Designing a nanobody against the hydrogenase assembly protein HypC

The target is HypC, a hydrogenase assembly protein from the PVC group of bacteria. The site considered here is a surface of beta strands and their adjoining loops.

Target sequence: MCLAVPMRVCEIYDDGSAVLELDGASYKASLCLLDDVKRGDFVIVHAGFAIEKVHQKEADERIQLFRELAEIQKENNL

Starting nanobody, 126 residues: QVQLQESGGGLVQAGGSLRLSCAASERQSDIAVEGWFRQGPGKEREFAAAIFVDDGATYYADSVKGRFTISRDNDKNTVYLQMNSLKPDDTAVYYCAAIAAGGGDVSPGLGVKEYWGQGTQVTVSS

Structure prediction before any mutation:
């Protein structure tokens, strides 16, 4: 799947790790590959590492697309 | 314990190319990502490029996208950075890094193991 879904940065710890959130789920990732990440930023994660910051507008668009794809899969599985 | 050795730095004119190499002293099975960071004069060290060991996925800083290409030779335990269309702003010490994943119980990015080279100077003249 080529769709990379941004996650919101909720907490940042002193060791460079962070808690991220998407649709009520929490994830942990390293921020060591990015500069100047703050709470509220959106990031793309690969293999436990945040690899890109995404602006709010693009994040909203990608998250909306993710939700639409999830709706289609749910309908097909029922 | 892995040691990283960079090579390939030097002086080059703007618009030119260089290829950096980063040789690892031994193979480490817990390394998840290898990459290049750089520190320009009076600046903080910044990310430039990364390659993930398991799937070969690559990621670049915006400032180098389209000009730099990271690659890896598994047989030689060597990571390369091809730098094209160099600009004076690319002048920096380039550091190779290898970063361990938290296999099993340890999450990536907790600073469990980061291996760094000594750096190689790249100077781009106008």
């Amino acid at each position: 799947m080529c769709l990379a879904v941004p996650m919101r940065v909720c907490e940042i710890y002193d060791d460079g790790s962070a808690v991220l959130e998407l649709d009520g789920a929490s994830y942990k990732a390293s921020l060591c590959l990015l500069d100047d990440v703050k709470r509220g930023d959106f990031v793309i994660v690969h293999a436990g590492f945040a690899i890109e910051k995404v602006h709010q507008k693009e994040a909203d668009e990608r998250i909306q697309l993710f939700r639409e794809l999830a709706e289609i899969q749910k309908e097909n599985n029922l | 314990q892995v040691q990283l050795q960079e090579s390939g730095g030097g002086l080059v004119q703007a618009g030119g190319s260089l290829r950096l190499s980063c040789a690892a002293s031994e193979r480490q099975s817990d390394i998840a990502v290898e990459g290049w960071f750089r520190q320009g004069p009076g600046k903080e060290r910044e990310f430039a490029a990364a390659i993930f060991v398991d799937d070969g996925a690559t990621y670049y800083a915006d400032s180098v996208k389209g000009r730099f290409t990271i690659s890896r030779d598994n047989d030689k335990n060597t990571v390369y950075l091809q730098m094209n269309s160099l600009k004076p702003d690319d002048t920096a010490v380039y550091y190779c890094a290898a970063i361990a994943a938290g296999g099993g119980d340890v999450s990536p990015g907790l600073g469990v193991k980061e291996y760094w080279g000594q750096g190689t100077q790249v100077t781009v003249s106008s």

All structures and outcomes here are computed, not measured, with each effect judged from a predicted interface. Numbering runs sequentially along each chain, without an antibody scheme. Replacements are always in the binder, and each variant is built on and compared with the baseline, the best design so far. The first baseline is the starting nanobody, which has no reliable modelled position on HypC.

Variant 1. What is the impact of D55->S in CDR2 and P108->G in CDR3 on binding strength? Prediction: Binding strength decreases. The replacements remove a negative charge and exchange a rigid proline for a flexible glycine. Neither design is placed reliably on the target, so contacts cannot explain the decline. The baseline stays.

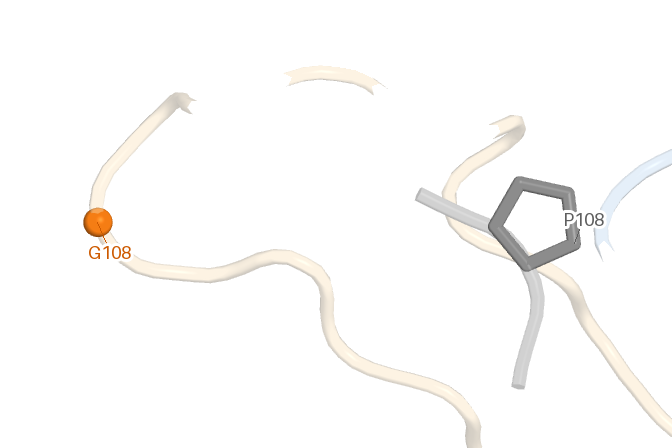
P108->G, with the old binder laid onto the new pose, the old side chain gray and the new residue orange; target residues, blue in close-ups, are too distant to appear. Here and below, any dashes link polar atoms that lie close in one sampled model; the text counts only contacts that most of the models share.

Variant 2. How does the variant with I99->F and G109->V, both in CDR3, fare against the target compared with the baseline? Prediction: It fares about equally. Both replacements add hydrophobic bulk, but the binder's placement remains uncertain. Neither is kept.

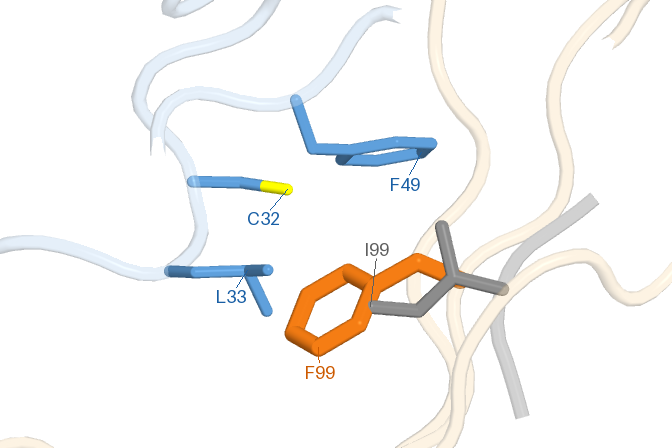
I99->F, with target residues C32, L33 and F49.

Variant 3. Is binding preserved, improved or reduced following P108->M and G109->R in CDR3? Prediction: Reduced. Long side chains replace a proline-glycine pair, a common motif in turns. The loop may change shape, but there is no dependable complex in which to trace the cause. Both replacements are dropped.

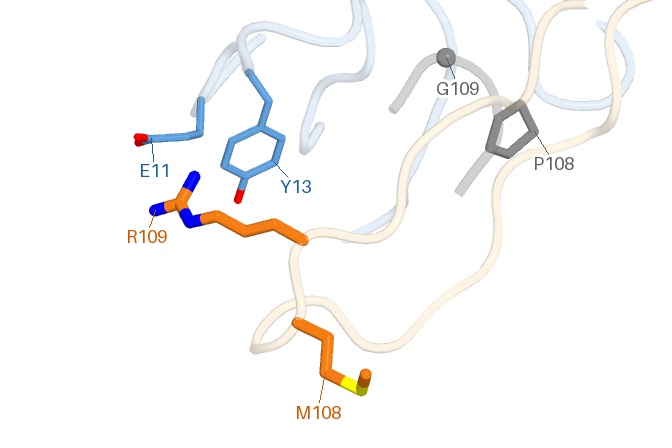
G109->R and P108->M, with target residues E11 and Y13 and the old binder laid onto the new pose.

Variant 4. Does the variant with P108->G, G109->D and L110->F in CDR3 retain less affinity than the baseline? Prediction: No, it retains about the same. The loop loses a proline and gains an acid and an aromatic ring, still without settling into a clear binding position. The starting design remains the baseline.

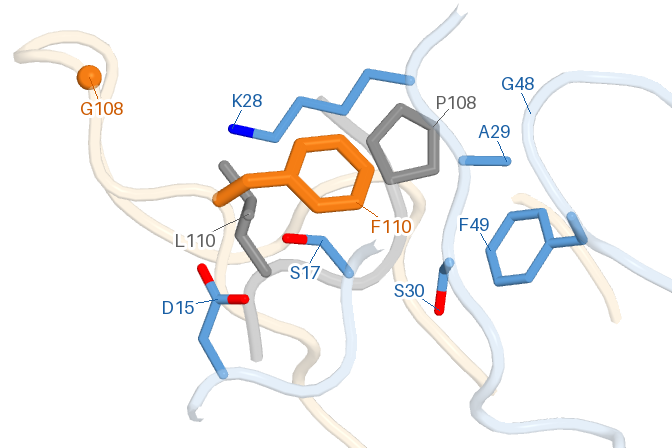
L110->F and P108->G, with target residues including K28, A29, S30 and F49.

Variant 5. What do A101->K and L110->F in CDR3 do to binding strength? Prediction: Binding strength increases. The binder now takes up a credible position. Its F110 lies against the target's A29, S30 and F49 and makes a backbone hydrogen bond to the target's S17, while K101 grazes the target's A47 and F49. A phenyl ring plausibly suits this patch of small and aromatic side chains. Yet F110 brought no gain with different partners in variant 4, so the credit stays with the pair. This variant becomes the baseline.

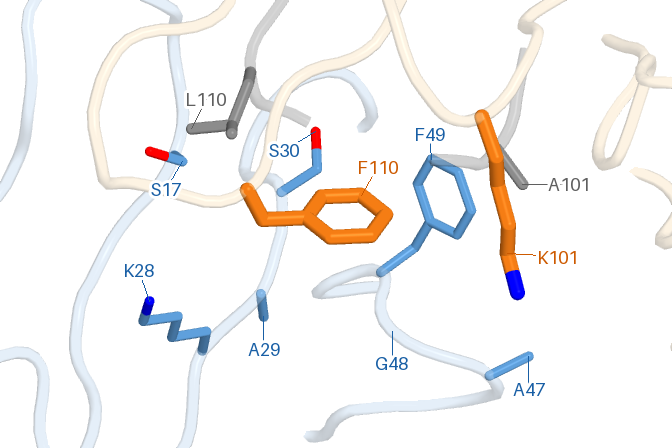
L110->F and A101->K, with target residues including S17, A29, S30, A47 and F49 and the old binder laid onto the new pose.

Variant 6. How does the binder fare with G102->T and G109->D in CDR3? Prediction: It fares better. Position 102 has no lasting target contact before or after, and D109 gives up the glycine's faint contacts with the target's Y13, D15 and S17. Elsewhere, the binder's K101 now rests on the target's F49 and hydrogen-bonds to the backbone of its A47. The binder's F110 gains packing on the target's K28, while the binder's A57 leaves the target's H46. Replacing two glycines may help indirectly by restricting the loop's shape. Both replacements carry forward.

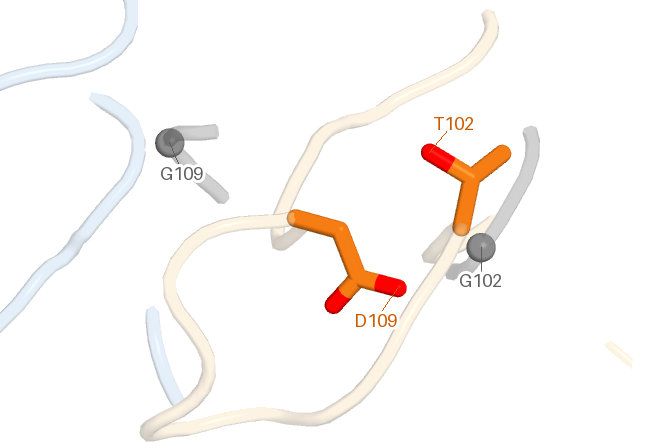
G109->D and G102->T, with the old binder laid onto the new pose and no target residue near enough to draw.

Variant 7. Is binding preserved, improved or reduced after F52->H in CDR2 and D105->Q in CDR3? Prediction: Greatly reduced. In the baseline, F52 nestles among the target's L33, H46, A47, F49 and I51, whereas D105 only brushes the target's K28. The variant can no longer be placed reliably. A polar histidine in that largely hydrophobic patch is the likelier cause, though the two replacements are not separated. Neither is kept.

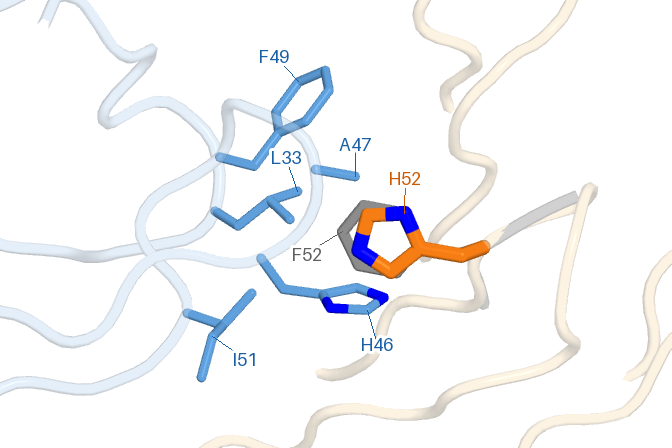
F52->H, laid onto the earlier design's pose, with target residues L33, H46, A47, F49 and I51.

Variant 8. Does the variant with G56->S in CDR2 and D105->G and E114->M in CDR3 retain less affinity than the baseline? Prediction: No, it holds more. Position 56 still has no stable target contact, and M114 skims the target's C32 as the glutamate did. G105 keeps a light touch on the target's K28 and adds one on its G48. Next door, the binder's V106 gains a backbone-to-backbone hydrogen bond with the target's K28. Glycine may let the two main chains meet, and shedding two acids may suit a target that is acidic overall. All three replacements join the baseline.

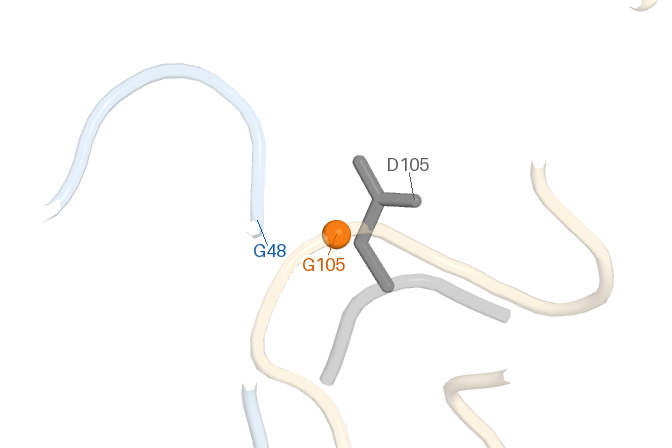
D105->G, with target residue G48.

Variant 9. How do D55->S in CDR2 and G105->A in CDR3 affect binding strength? Prediction: Binding strength decreases. S55 keeps the aspartate's hydrogen bond to the target's H46, but lacks its charge. The light contacts of position 105 shift from the target's K28 and G48 to its A47 and G48, and the binder's V106 loses its backbone bond to the target's K28. A weaker partner for the histidine or a displaced loop could be responsible. The baseline stays.

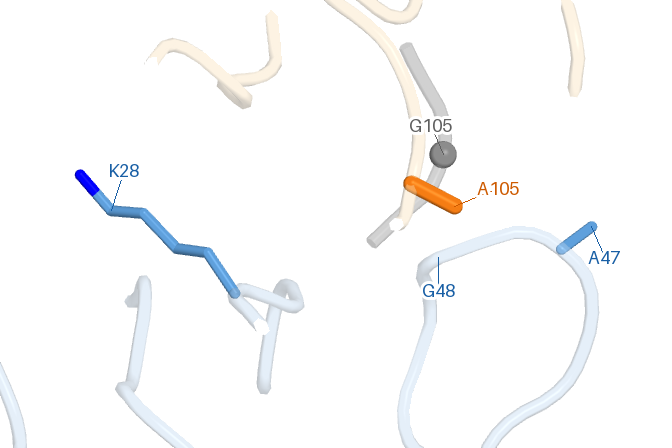
G105->A, with target residues K28, A47 and G48.

Variant 10. How does the variant with V33->Y in CDR1 and F110->L in CDR3 compare with the baseline? Prediction: It fares far worse. Beforehand, the binder's V33 sits against the target's F49, and F110 covers the target's K28, A29, S30 and G48. Afterwards, no trustworthy arrangement emerges. Tyrosine may crowd a space that fits valine, leucine may cover less surface than the ring, or both. The pair is discarded.

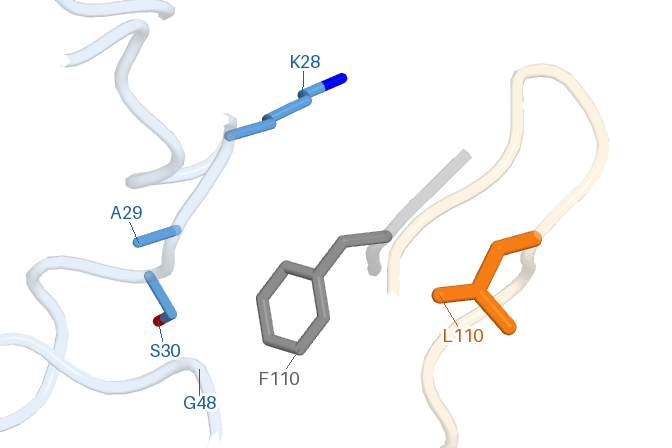
F110->L, laid onto the earlier design's pose, with target residues K28, A29, S30 and G48.

Variant 11. Is binding preserved, improved or reduced following F52->L and Y59->I in CDR2? Prediction: Sharply reduced. L52 holds on to the target's H46 but loses its L33, A47, F49 and I51. I59 meets the target's I51 as the tyrosine did, and new packing of the binder's I99 on the target's C32 does not compensate. This suggests that position 52 needs the ring's size and shape as well as hydrophobicity. Neither replacement is kept.

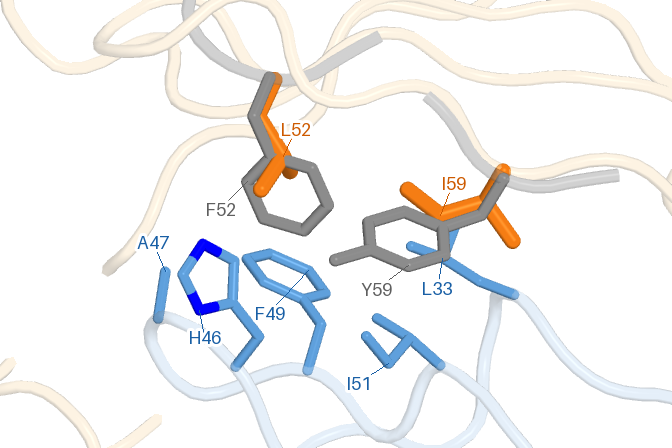
F52->L and Y59->I, with target residues L33, H46, A47, F49 and I51.

Variant 12. Does the binder retain less affinity with F52->Y in CDR2 and G105->S in CDR3? Prediction: Yes, it retains far less. Y52 keeps most of the phenylalanine's contacts, losing the target's L33 and adding a hydrogen bond to the backbone of its H46. S105, where glycine made only light contact, takes over the backbone bond to the target's K28 from the binder's V106. These modest shifts do not readily explain so large a drop, though burying a hydroxyl or losing glycine's flexibility may be costly. The baseline stands.

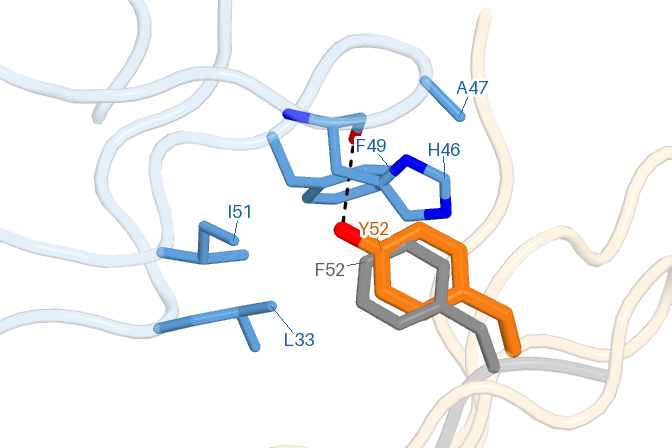
F52->Y, with target residues L33, H46, A47, F49 and I51.

Variant 13. What is the impact of F52->W in CDR2 and P108->K in CDR3 on binding strength? Prediction: Binding strength decreases greatly. W52 occupies the same patch and hydrogen-bonds to the backbone of the target's H46, but loses its A47. K108 lacks the proline's slight contact with the target's K28. The binder's V106 loses both its packing on the target's Y27 and its bond to the target's K28, although the binder's A57 gains the target's H46, and its I99 and V112 gain the target's C32. The larger ring may shift the binder, or the lysine may unsettle CDR3. Both are dropped.

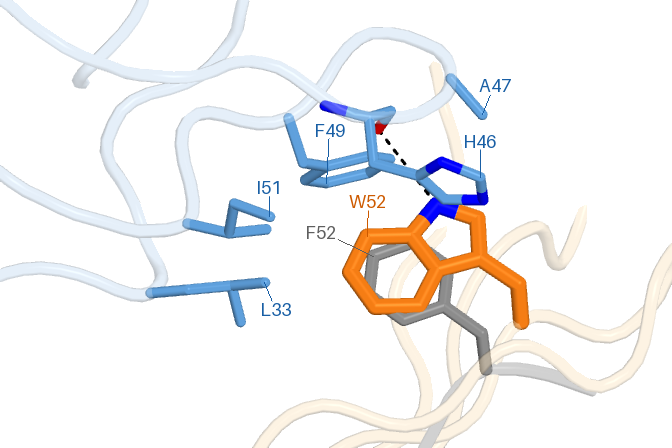
F52->W, with target residues L33, H46, A47, F49 and I51.

Variant 14. How does the variant with F52->Y and Y59->R in CDR2 fare against the target? Prediction: It fares much worse than the baseline. Both original rings lie against the target's I51, with F52 also spanning the surrounding patch, and the variant has no reliable placement. A hydroxyl and a positive charge probably suit this nonpolar surface poorly. The baseline is unchanged.

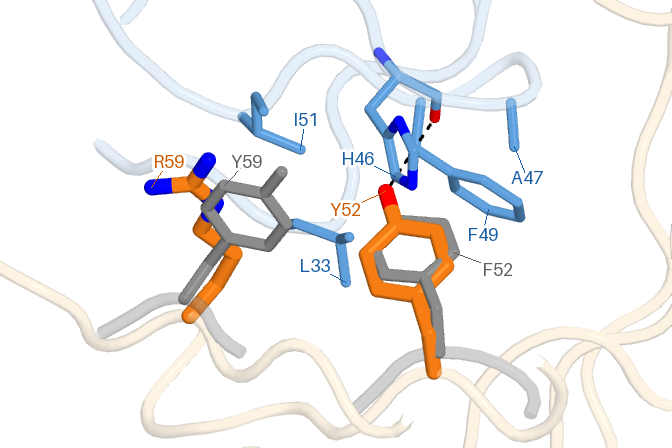
F52->Y and Y59->R, with target residues L33, H46, A47, F49 and I51.

Variant 15. Is binding preserved, improved or reduced after A50->V in CDR2 and P108->Y in CDR3? Prediction: Roughly preserved. V50 meets the target's L33 as alanine did, and Y108 leans on the target's K28, which proline only grazed. The binder's F37 takes over from F52 against the target's L33, and the target's H46 gains packing from the binder's A57 and a hydrogen bond from its Y59. The binder's V106, however, loses its hold on the target's Y27 and K28. Gains and losses appear to cancel, and neither replacement is kept.

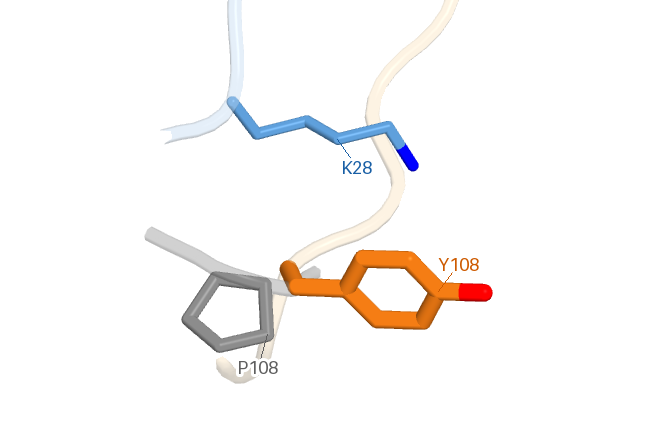
P108->Y, with target residue K28.

Variant 16. Does the variant with V106->G and G111->R in CDR3 retain less affinity than the baseline? Prediction: No, it holds more. G106 gives up valine's packing on the target's Y27 and V45 but keeps the backbone bond with its K28. Position 111 has no persistent target contact in either form. The binder's F110 trades packing on the target's K28 for a backbone hydrogen bond to it. The binder's I99 and M114 close onto the target's C32, while K101 stops packing on the target's F49. The gain seems to come from CDR3 settling differently as a whole. Both replacements are kept.

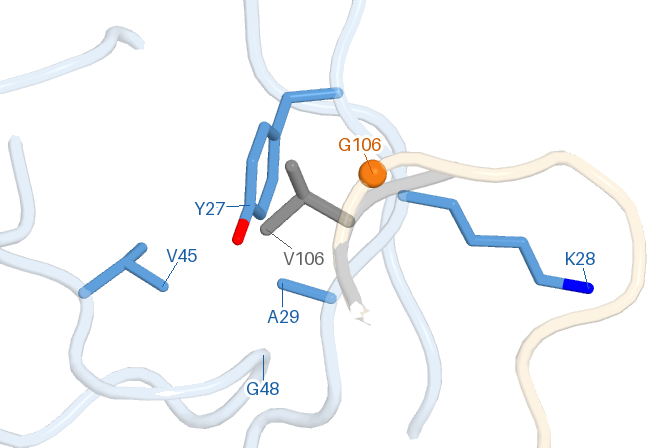
V106->G, with target residues Y27, K28, A29, V45 and G48.

Variant 16 is the best design overall. It carries G56->S, A101->K, G102->T, D105->G, V106->G, G109->D, L110->F, G111->R and E114->M. It is predicted to bind far better than the starting nanobody, with moderate confidence in the modelled interface.

Final sequence: QVQLQESGGGLVQAGGSLRLSCAASERQSDIAVEGWFRQGPGKEREFAAAIFVDDSATYYADSVKGRFTISRDNDKNTVYLQMNSLKPDDTAVYYCAAIAKTGGGGSPDFRVKMYWGQGTQVTVSS

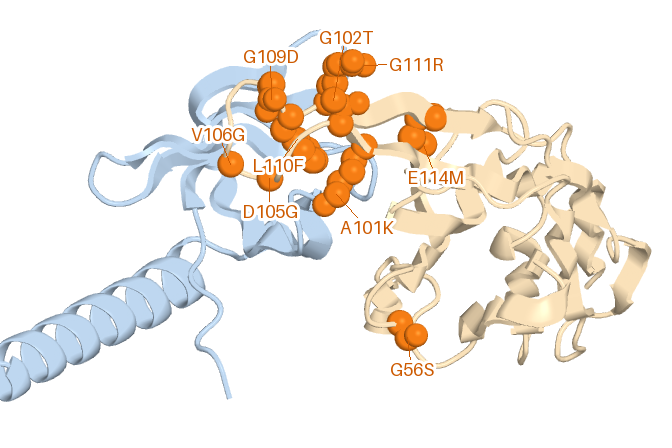
The whole final complex, with the target pale blue, the binder pale orange and the side chains that differ from the start as orange spheres.

What does HypC want from a binder? The predictions favor hydrophobic cover for the target's L33, H46, A47, F49 and I51, centered on phenylalanine at binder position 52. The binder's V33, F47, A50 and Y59 add nonpolar and aromatic packing, and its D55 supplies a hydrogen bond to the target's H46.

In CDR3, they favor phenylalanine at 110 over the target's A29, S30, G48 and F49, with the binder's nonpolar I99, V112 and M114 around the target's S30, C32 and F49. Glycines at binder positions 105 and 106 appear to suit a main-chain hydrogen bond with the target's K28. Several retained replacements have no stable target contact, so loop shape probably matters too.

The predictions argue most strongly against replacing the binder's F52. Every variant with histidine, leucine, tyrosine or tryptophan there fares far worse, even when it adds a hydrogen bond. They also suggest caution with serine at 55, added side chains at 105, isoleucine or arginine at 59, and tyrosine at 33 combined with leucine at 110. Because every variant changes more than one residue, each of these preferences remains an inference.